Side-chain replacements in a nanobody against an SgcJ/EcaC family oxidoreductase

The target is a bacterial SgcJ/EcaC family oxidoreductase: MTSLIRNAIGERERTFLTLTENDIIQLFDRWNKSLQTGNPDKVADNYAEDAILLPTRSNIPRTNRQEICNYFEHFLKQKPVAIVKMRVIRLSRYSAMDSGLYTFTLSQNGKLIEIPARYTFEYELINGQWLIVGHHSSIMPE

The starting nanobody, numbered sequentially rather than by an antibody scheme, is: QVQLQESGGGLVQPGGSLRLSCAASGTSLKNRFLGWYRQAPGKERELVASITPYDKPNYAESVEGRFTISRDNVKNTLYLQMNSLKPEDTAMYYCRDFNSDSWGQGTQVTVSS

Modelled complex:
Amino acid sequence: MTSLIRNAIGERERTFLTLTENDIIQLFDRWNKSLQTGNPDKVADNYAEDAILLPTRSNIPRTNRQEICNYFEHFLKQKPVAIVKMRVIRLSRYSAMDSGLYTFTLSQNGKLIEIPARYTFEYELINGQWLIVGHHSSIMPE
Amino acid sequence: QVQLQESGGGLVQPGGSLRLSCAASGTSLKNRFLGWYRQAPGKERELVASITPYDKPNYAESVEGRFTISRDNVKNTLYLQMNSLKPEDTAMYYCRDFNSDSWGQGTQVTVSS
């Protein structure tokens, strides 16, 4: 068993790179756990520098780290936690897509509320790290 | 399949304490998103406390500082410690497993002098 090839664009080849659905679930859990730090920089660390975020609670797309941090500076005050209700994962050699339904539990005006939403996370392997390059989240229409 | 059973409710005087338990069978509560709801007569059911898979609690403002949610993975039980009880806390209390959308049958808490 050997890995031979690699990577003509500067990324290193791992001798035996095997991405599983569980690995993607752990990336989601890393992101979800970072929300609970209350620290927007720790949340933004899950994202690539030029990632695109279409966030749940704002009509304004965020297209770089600073804009992503700005969104989470406000969103994290609501102490969000996501609960996945349904998920489909698609794996490729250097990318993955995790799409489905999650419900946020938020603190708003002294009450705990739930916001069901649809999501897609797109991940890429960048310099040895799996990072979010795209994140779409929209409130359920009904 | 997932079955939740609440206990520990009862009649208590204002300022008193109760500890609610929610015993689970058919699944482990480990790594689950869990919560306690309450519903007073004529009112909407409200989420008063939740605990994440990472054991981080969150509380409605009306109970923060008085109620404590916790999980015991060995006993497979979710708890709600309720201190400094007020008449406004009178309600049927339900536990919920958010992952499976399972609910218990409820336990009555009545706070009156």

All structures and outcomes here are computed predictions, not measurements.

What does T52I do in the binder's CDR2, where threonine rests against target V81? It is predicted to be strongly deleterious, and the starting sequence remains the reference, the best design so far. No reliable binding pose emerges, possibly because the site cannot accommodate a larger side chain with no hydroxyl.

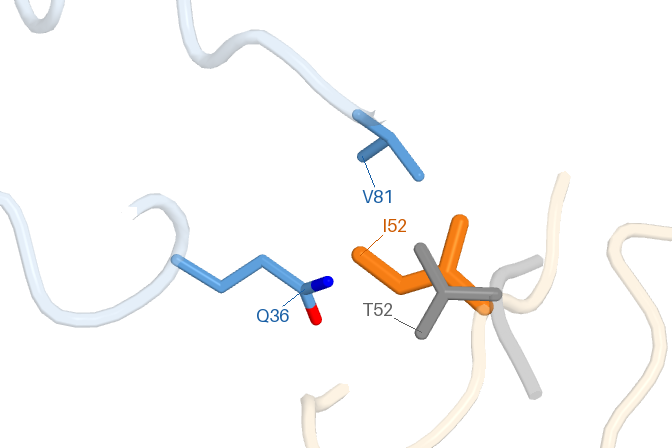
Binder T52I is shown near target Q36 and V81, with the old side chain gray, the new one orange and target residues blue. Dashes in these pictures mark polar contacts in a single prediction; the text goes by what most predictions agree on, which may be fewer bonds.

What about Y54W with Y59D, when binder Y54 hydrogen-bonds to target D29 and lies against N32, K33 and Q36, while binder Y59 only grazes target L112? The pair is predicted to be beneficial and becomes the reference. W54 gives up the hydrogen bond but covers the same helical residues, and D59 stays peripheral. The broad indole probably suits this surface, although neither replacement is tested alone.

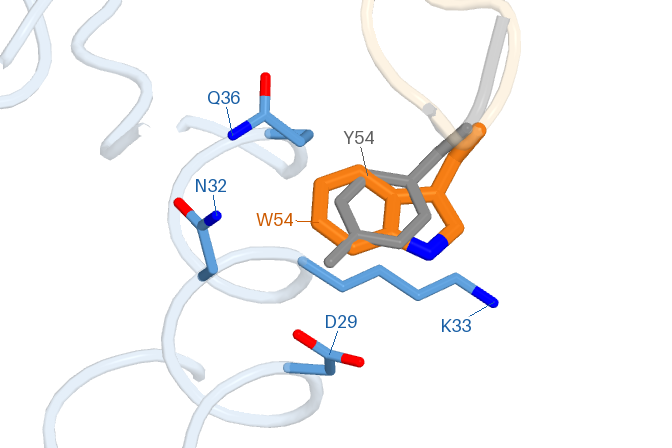
Binder Y54W is shown with target D29, N32, K33 and Q36.

How does D101N fare, given that this CDR3 aspartate forms a salt bridge with target K85? The calculation strongly disfavors it, and the binder can no longer be placed with confidence. Asparagine is similar in size but uncharged, which suggests that the negative charge matters.

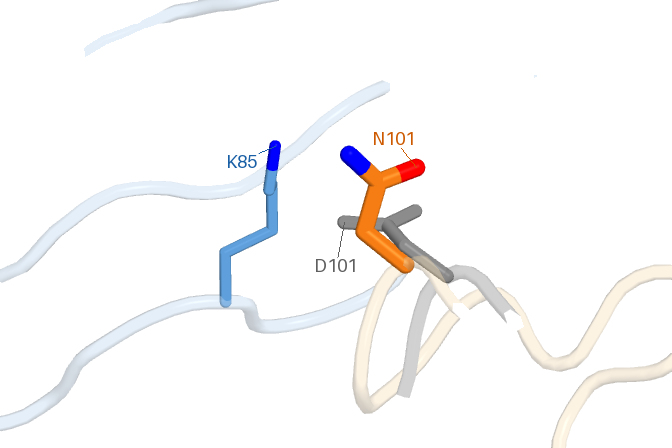
Binder D101N is shown with target K85.

What happens with N58D and R96G, when binder N58 hydrogen-bonds to target S107 and binder R96 pairs with target E114 near the like-charged K85? The design is far inferior by the score and yields no dependable pose. Adding an acid and removing a base alters the charge, and glycine may loosen CDR3, but these effects cannot be separated.

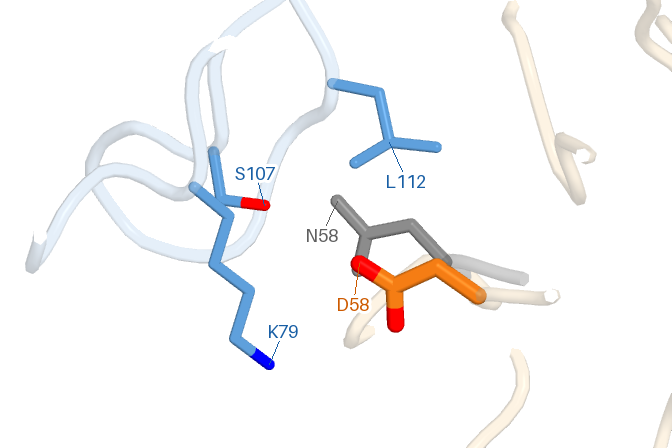
Binder N58D, laid onto the earlier design's pose, is shown with target K79, S107 and L112.

How does D101S, a small hydroxyl side chain in place of the partner of target K85, compare with the reference? It is predicted to weaken binding greatly, and the pose is uncertain. Like asparagine, serine can hydrogen-bond but cannot form a salt bridge, so polarity alone seems insufficient.

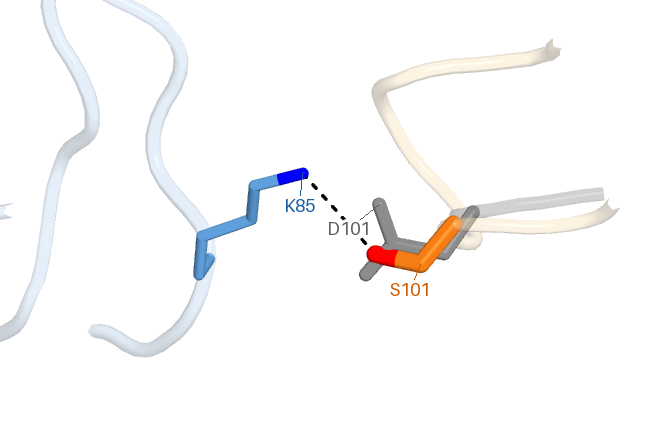
Binder D101S is shown beside target K85.

What comes of S50I with W54L, where binder S50 brushes target L112 and binder W54 covers target D29, N32, K33 and Q36? The pair is predicted to be highly deleterious. No convincing complex is found. Leucine may cover the helix too sparsely, or branched isoleucine may fit poorly at position 50.

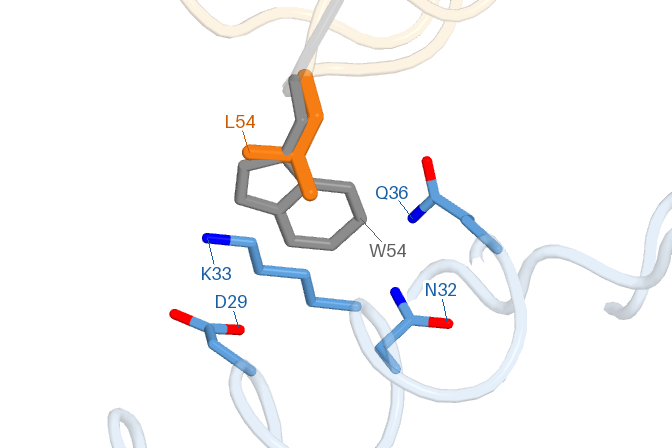
Binder W54L is shown with target D29, N32, K33 and Q36.

And S50R alone, replacing the same serine at the edge of target L112? This is predicted to strengthen binding and is carried forward. R50 lies against target V81 and hydrogen-bonds to T105 and the K79 backbone. Binder T52 gains a hydrogen bond to target Q36, and both it and binder K56 settle against that glutamine. Arginine's length apparently reaches partners that serine cannot.

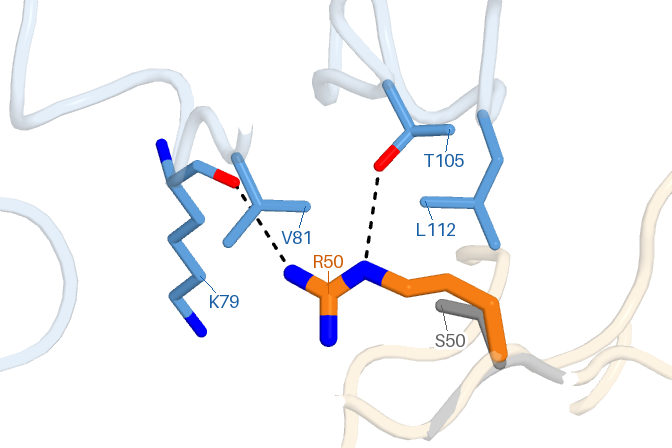
Binder S50R is shown with target K79, V81, T105 and L112.

What follows from T52N and D101K, with binder T52 now touching target Q36 and V81 and binder D101 paired with target K85? The design is heavily disfavored by the calculation. The pose shifts, N52 retains only V81, and K101 finds no lasting partner. Repulsion from K85 and the lost Q36 hydrogen bond are both plausible causes.

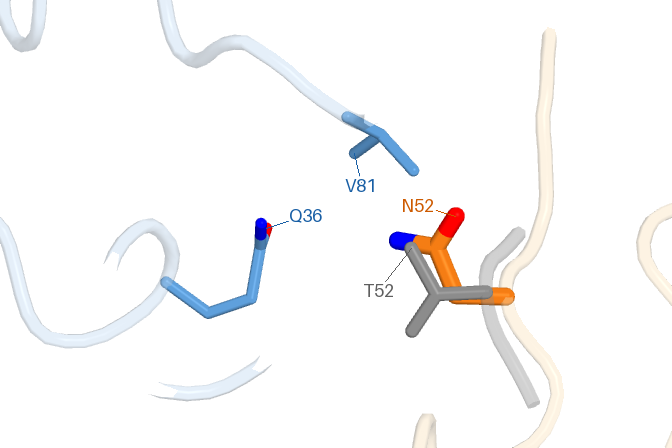
Binder T52N is shown with target Q36 and V81.

How do F33Y and T52L fare, when F33 in the binder's CDR1 sits on target V81 and I83, and T52 meets target Q36 and V81? They are far inferior by the score. Y33 keeps its contacts and adds a hydrogen bond to target T105, but L52 moves to target K79, and binder R50, W54 and K56 each lose packing. Disruption around position 52 may outweigh anything the tyrosine offers.

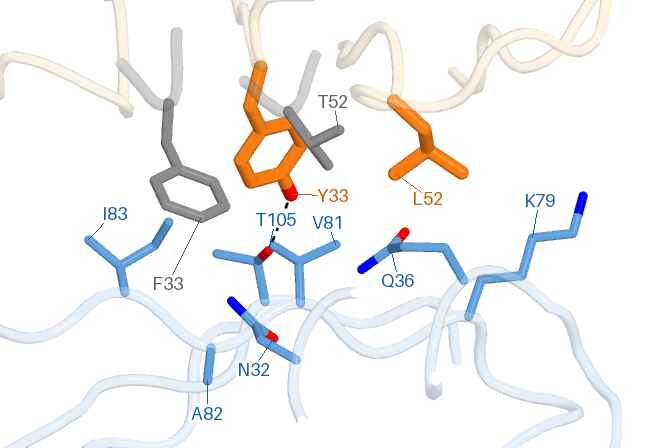
Binder F33Y and T52L are shown with target residues including Q36, K79, V81, I83 and T105.

What does R96K do, keeping the positive charge that pairs with target E114 near K85? It is predicted to be strongly deleterious. K96 retains the salt bridge and no longer sits close to K85, so its own contacts do not explain the result. Elsewhere, binder T52 loses packing with target Q36 and binder W54 with target D29, hinting at an indirect effect.

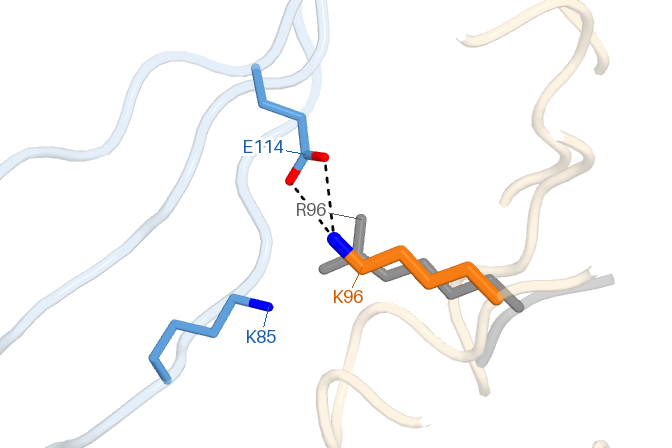
Binder R96K is shown with target K85 and E114.

What about D59Y with F98M, where binder D59 skims target L112, and binder F98 contacts target I83 and T105 while its backbone hydrogen-bonds to K85? The design is superior by the score and becomes the reference. The restored Y59 remains peripheral, and M98 keeps I83 and the backbone bond but leaves T105. Flexible methionine may fit more comfortably, though no new contact explains the gain and neither replacement is isolated.

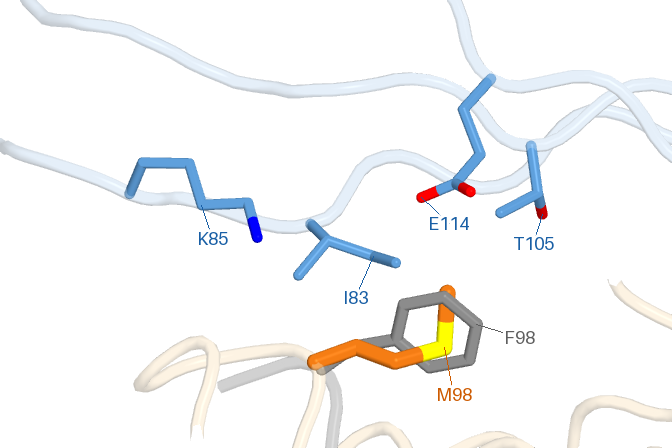
Binder F98M is shown with target I83, K85, T105 and E114.

How does Y59L compare, replacing a tyrosine in faint contact with target L112? It is predicted to be neutral, so the reference keeps Y59. Leucine touches L112 just as lightly, suggesting that this position contributes little.

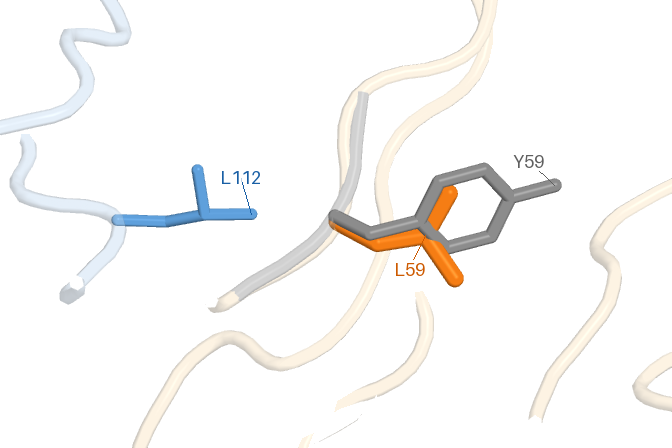
Binder Y59L is shown with target L112.

What happens when T52S and W54Y shrink the binder residues that share target Q36, with T52 also on target V81 and W54 on target D29, N32 and K33? Binding is predicted to weaken. S52 hardly reaches Q36, Y54 retains only Q36, and binder K56 loses its packing there. The smaller pair probably covers the helix less completely.

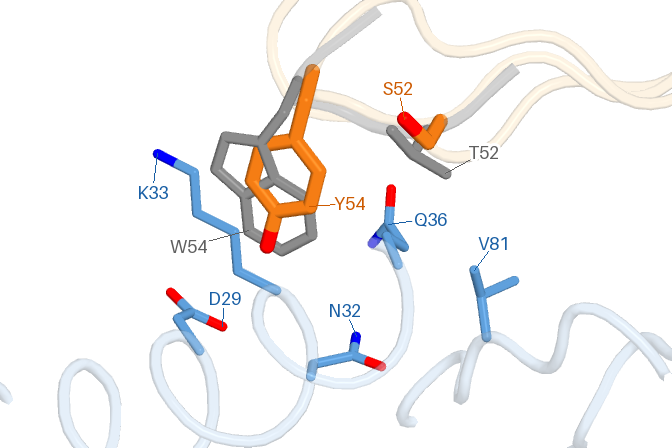
Binder W54Y and T52S are shown with target D29, N32, K33, Q36 and V81.

What about R50S with W54Y, replacing the arginine on target V81 and T105 and the tryptophan along the target helix? The calculation disfavors this design. S50 has no stable contact and Y54 touches only target K33. Binder T52 loses target Q36, although binder K56 gains a hydrogen bond to its backbone. The result fits the earlier inference that reach and breadth help here.

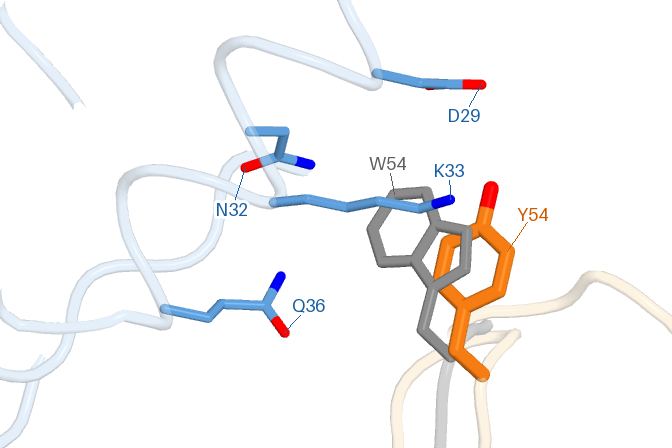
Binder W54Y is shown with target D29, N32, K33 and Q36.

How do T52Q and N99M fare, with binder T52 on target Q36 and V81, and binder N99 just skirting target I83, V84 and K85? They are predicted to weaken binding sharply. Q52 keeps the Q36 hydrogen bond and V81 contact, and M99 remains marginal. Binder R50 and K56 gain bonds to the target backbone, but packing on target D29 and Q36 diminishes and binder N58 loses its bond to target S107. The longer glutamine may displace its neighbors, though N99M could also contribute.

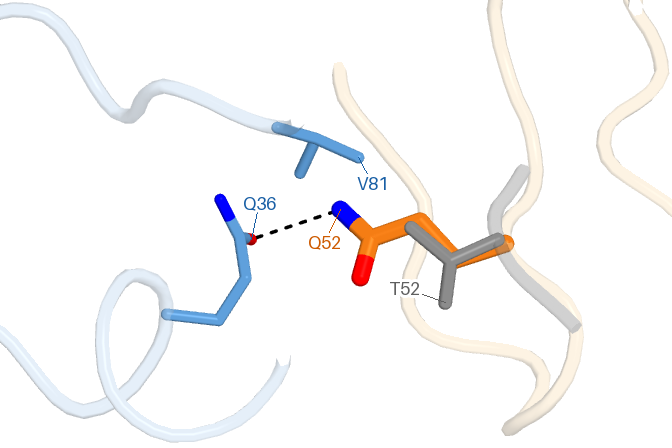
Binder T52Q is shown with target Q36 and V81.

What comes of N58D with M98H, when binder N58 touches target K79 and L112 and hydrogen-bonds to S107, while binder M98 meets target I83 and K85? The design is far inferior by the score. H98 preserves methionine's contacts, whereas D58 trades its own for a salt bridge with K79, and binder T52 and K56 lose contact with target Q36. Both designs containing N58D do poorly, which casts suspicion on it without isolating it.

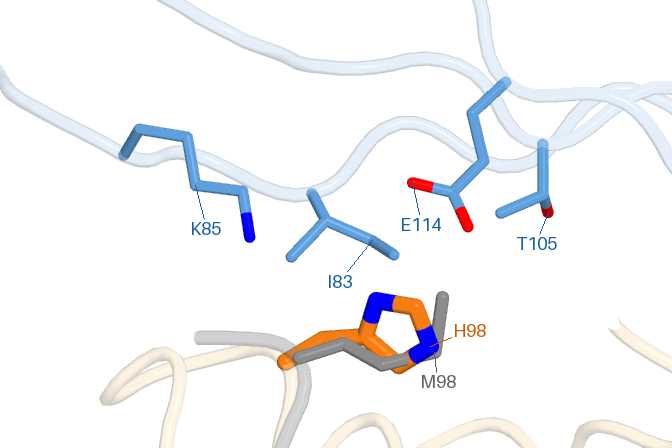
Binder M98H is shown with target I83, K85, T105 and E114.

What do Y59K and R96S do, where binder Y59 grazes target L112 and binder R96 pairs with target E114 beside K85? Together they are predicted to be neutral, and the reference stands. K59 stays peripheral, S96 has no steady partner, and binder T52 loses target Q36. Binder L47 gains contact with E114, and binder N99 bonds to the target V84 backbone. These gains and reduced repulsion from K85 may offset the missing salt bridge.

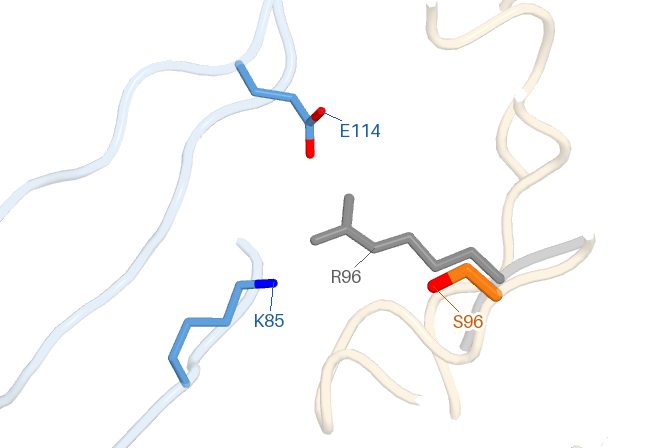
Binder R96S is shown with target K85 and E114.

The best design overall carries S50R, Y54W and F98M, has a confidently predicted interface, and is far superior to the start by the score: QVQLQESGGGLVQPGGSLRLSCAASGTSLKNRFLGWYRQAPGKERELVARITPWDKPNYAESVEGRFTISRDNVKNTLYLQMNSLKPEDTAMYYCRDMNSDSWGQGTQVTVSS

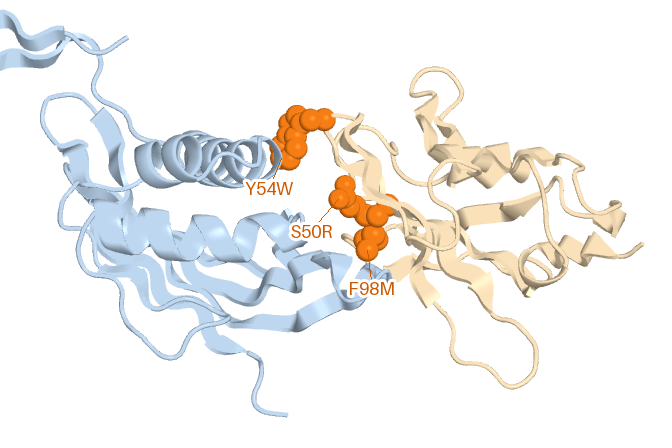
The final complex is shown with the target pale blue, the binder pale orange and side chains that differ from the start as orange spheres.

What, then, does this target want from a binder? The predictions favor a broad aromatic side chain, W54, across target D29, N32, K33 and Q36, and a long hydrogen-bond donor, R50, reaching target V81 and T105. Between them they favor the compact, polar T52, which links target Q36 and V81. Nonpolar binder F33 and M98 cover the target's V81 and I83 patch, neutral N58 bonds to target S107, and acidic D101 pairs with target K85. Binder Y37, L47, K56 and E61 contact target E114, L112, Q36 and G110 respectively, but are never varied.

The predictions argue most clearly against removing the charge at binder position 101 or replacing T52, and every design that shrinks W54 is also disfavored, though always alongside another replacement. Binder position 59 appears tolerant. Binder R96 calls for caution: lysine keeps its salt bridge yet is strongly disfavored, while serine, together with Y59K, loses it at no predicted cost. A retained or added salt bridge is therefore best judged together with the packing across the rest of the interface.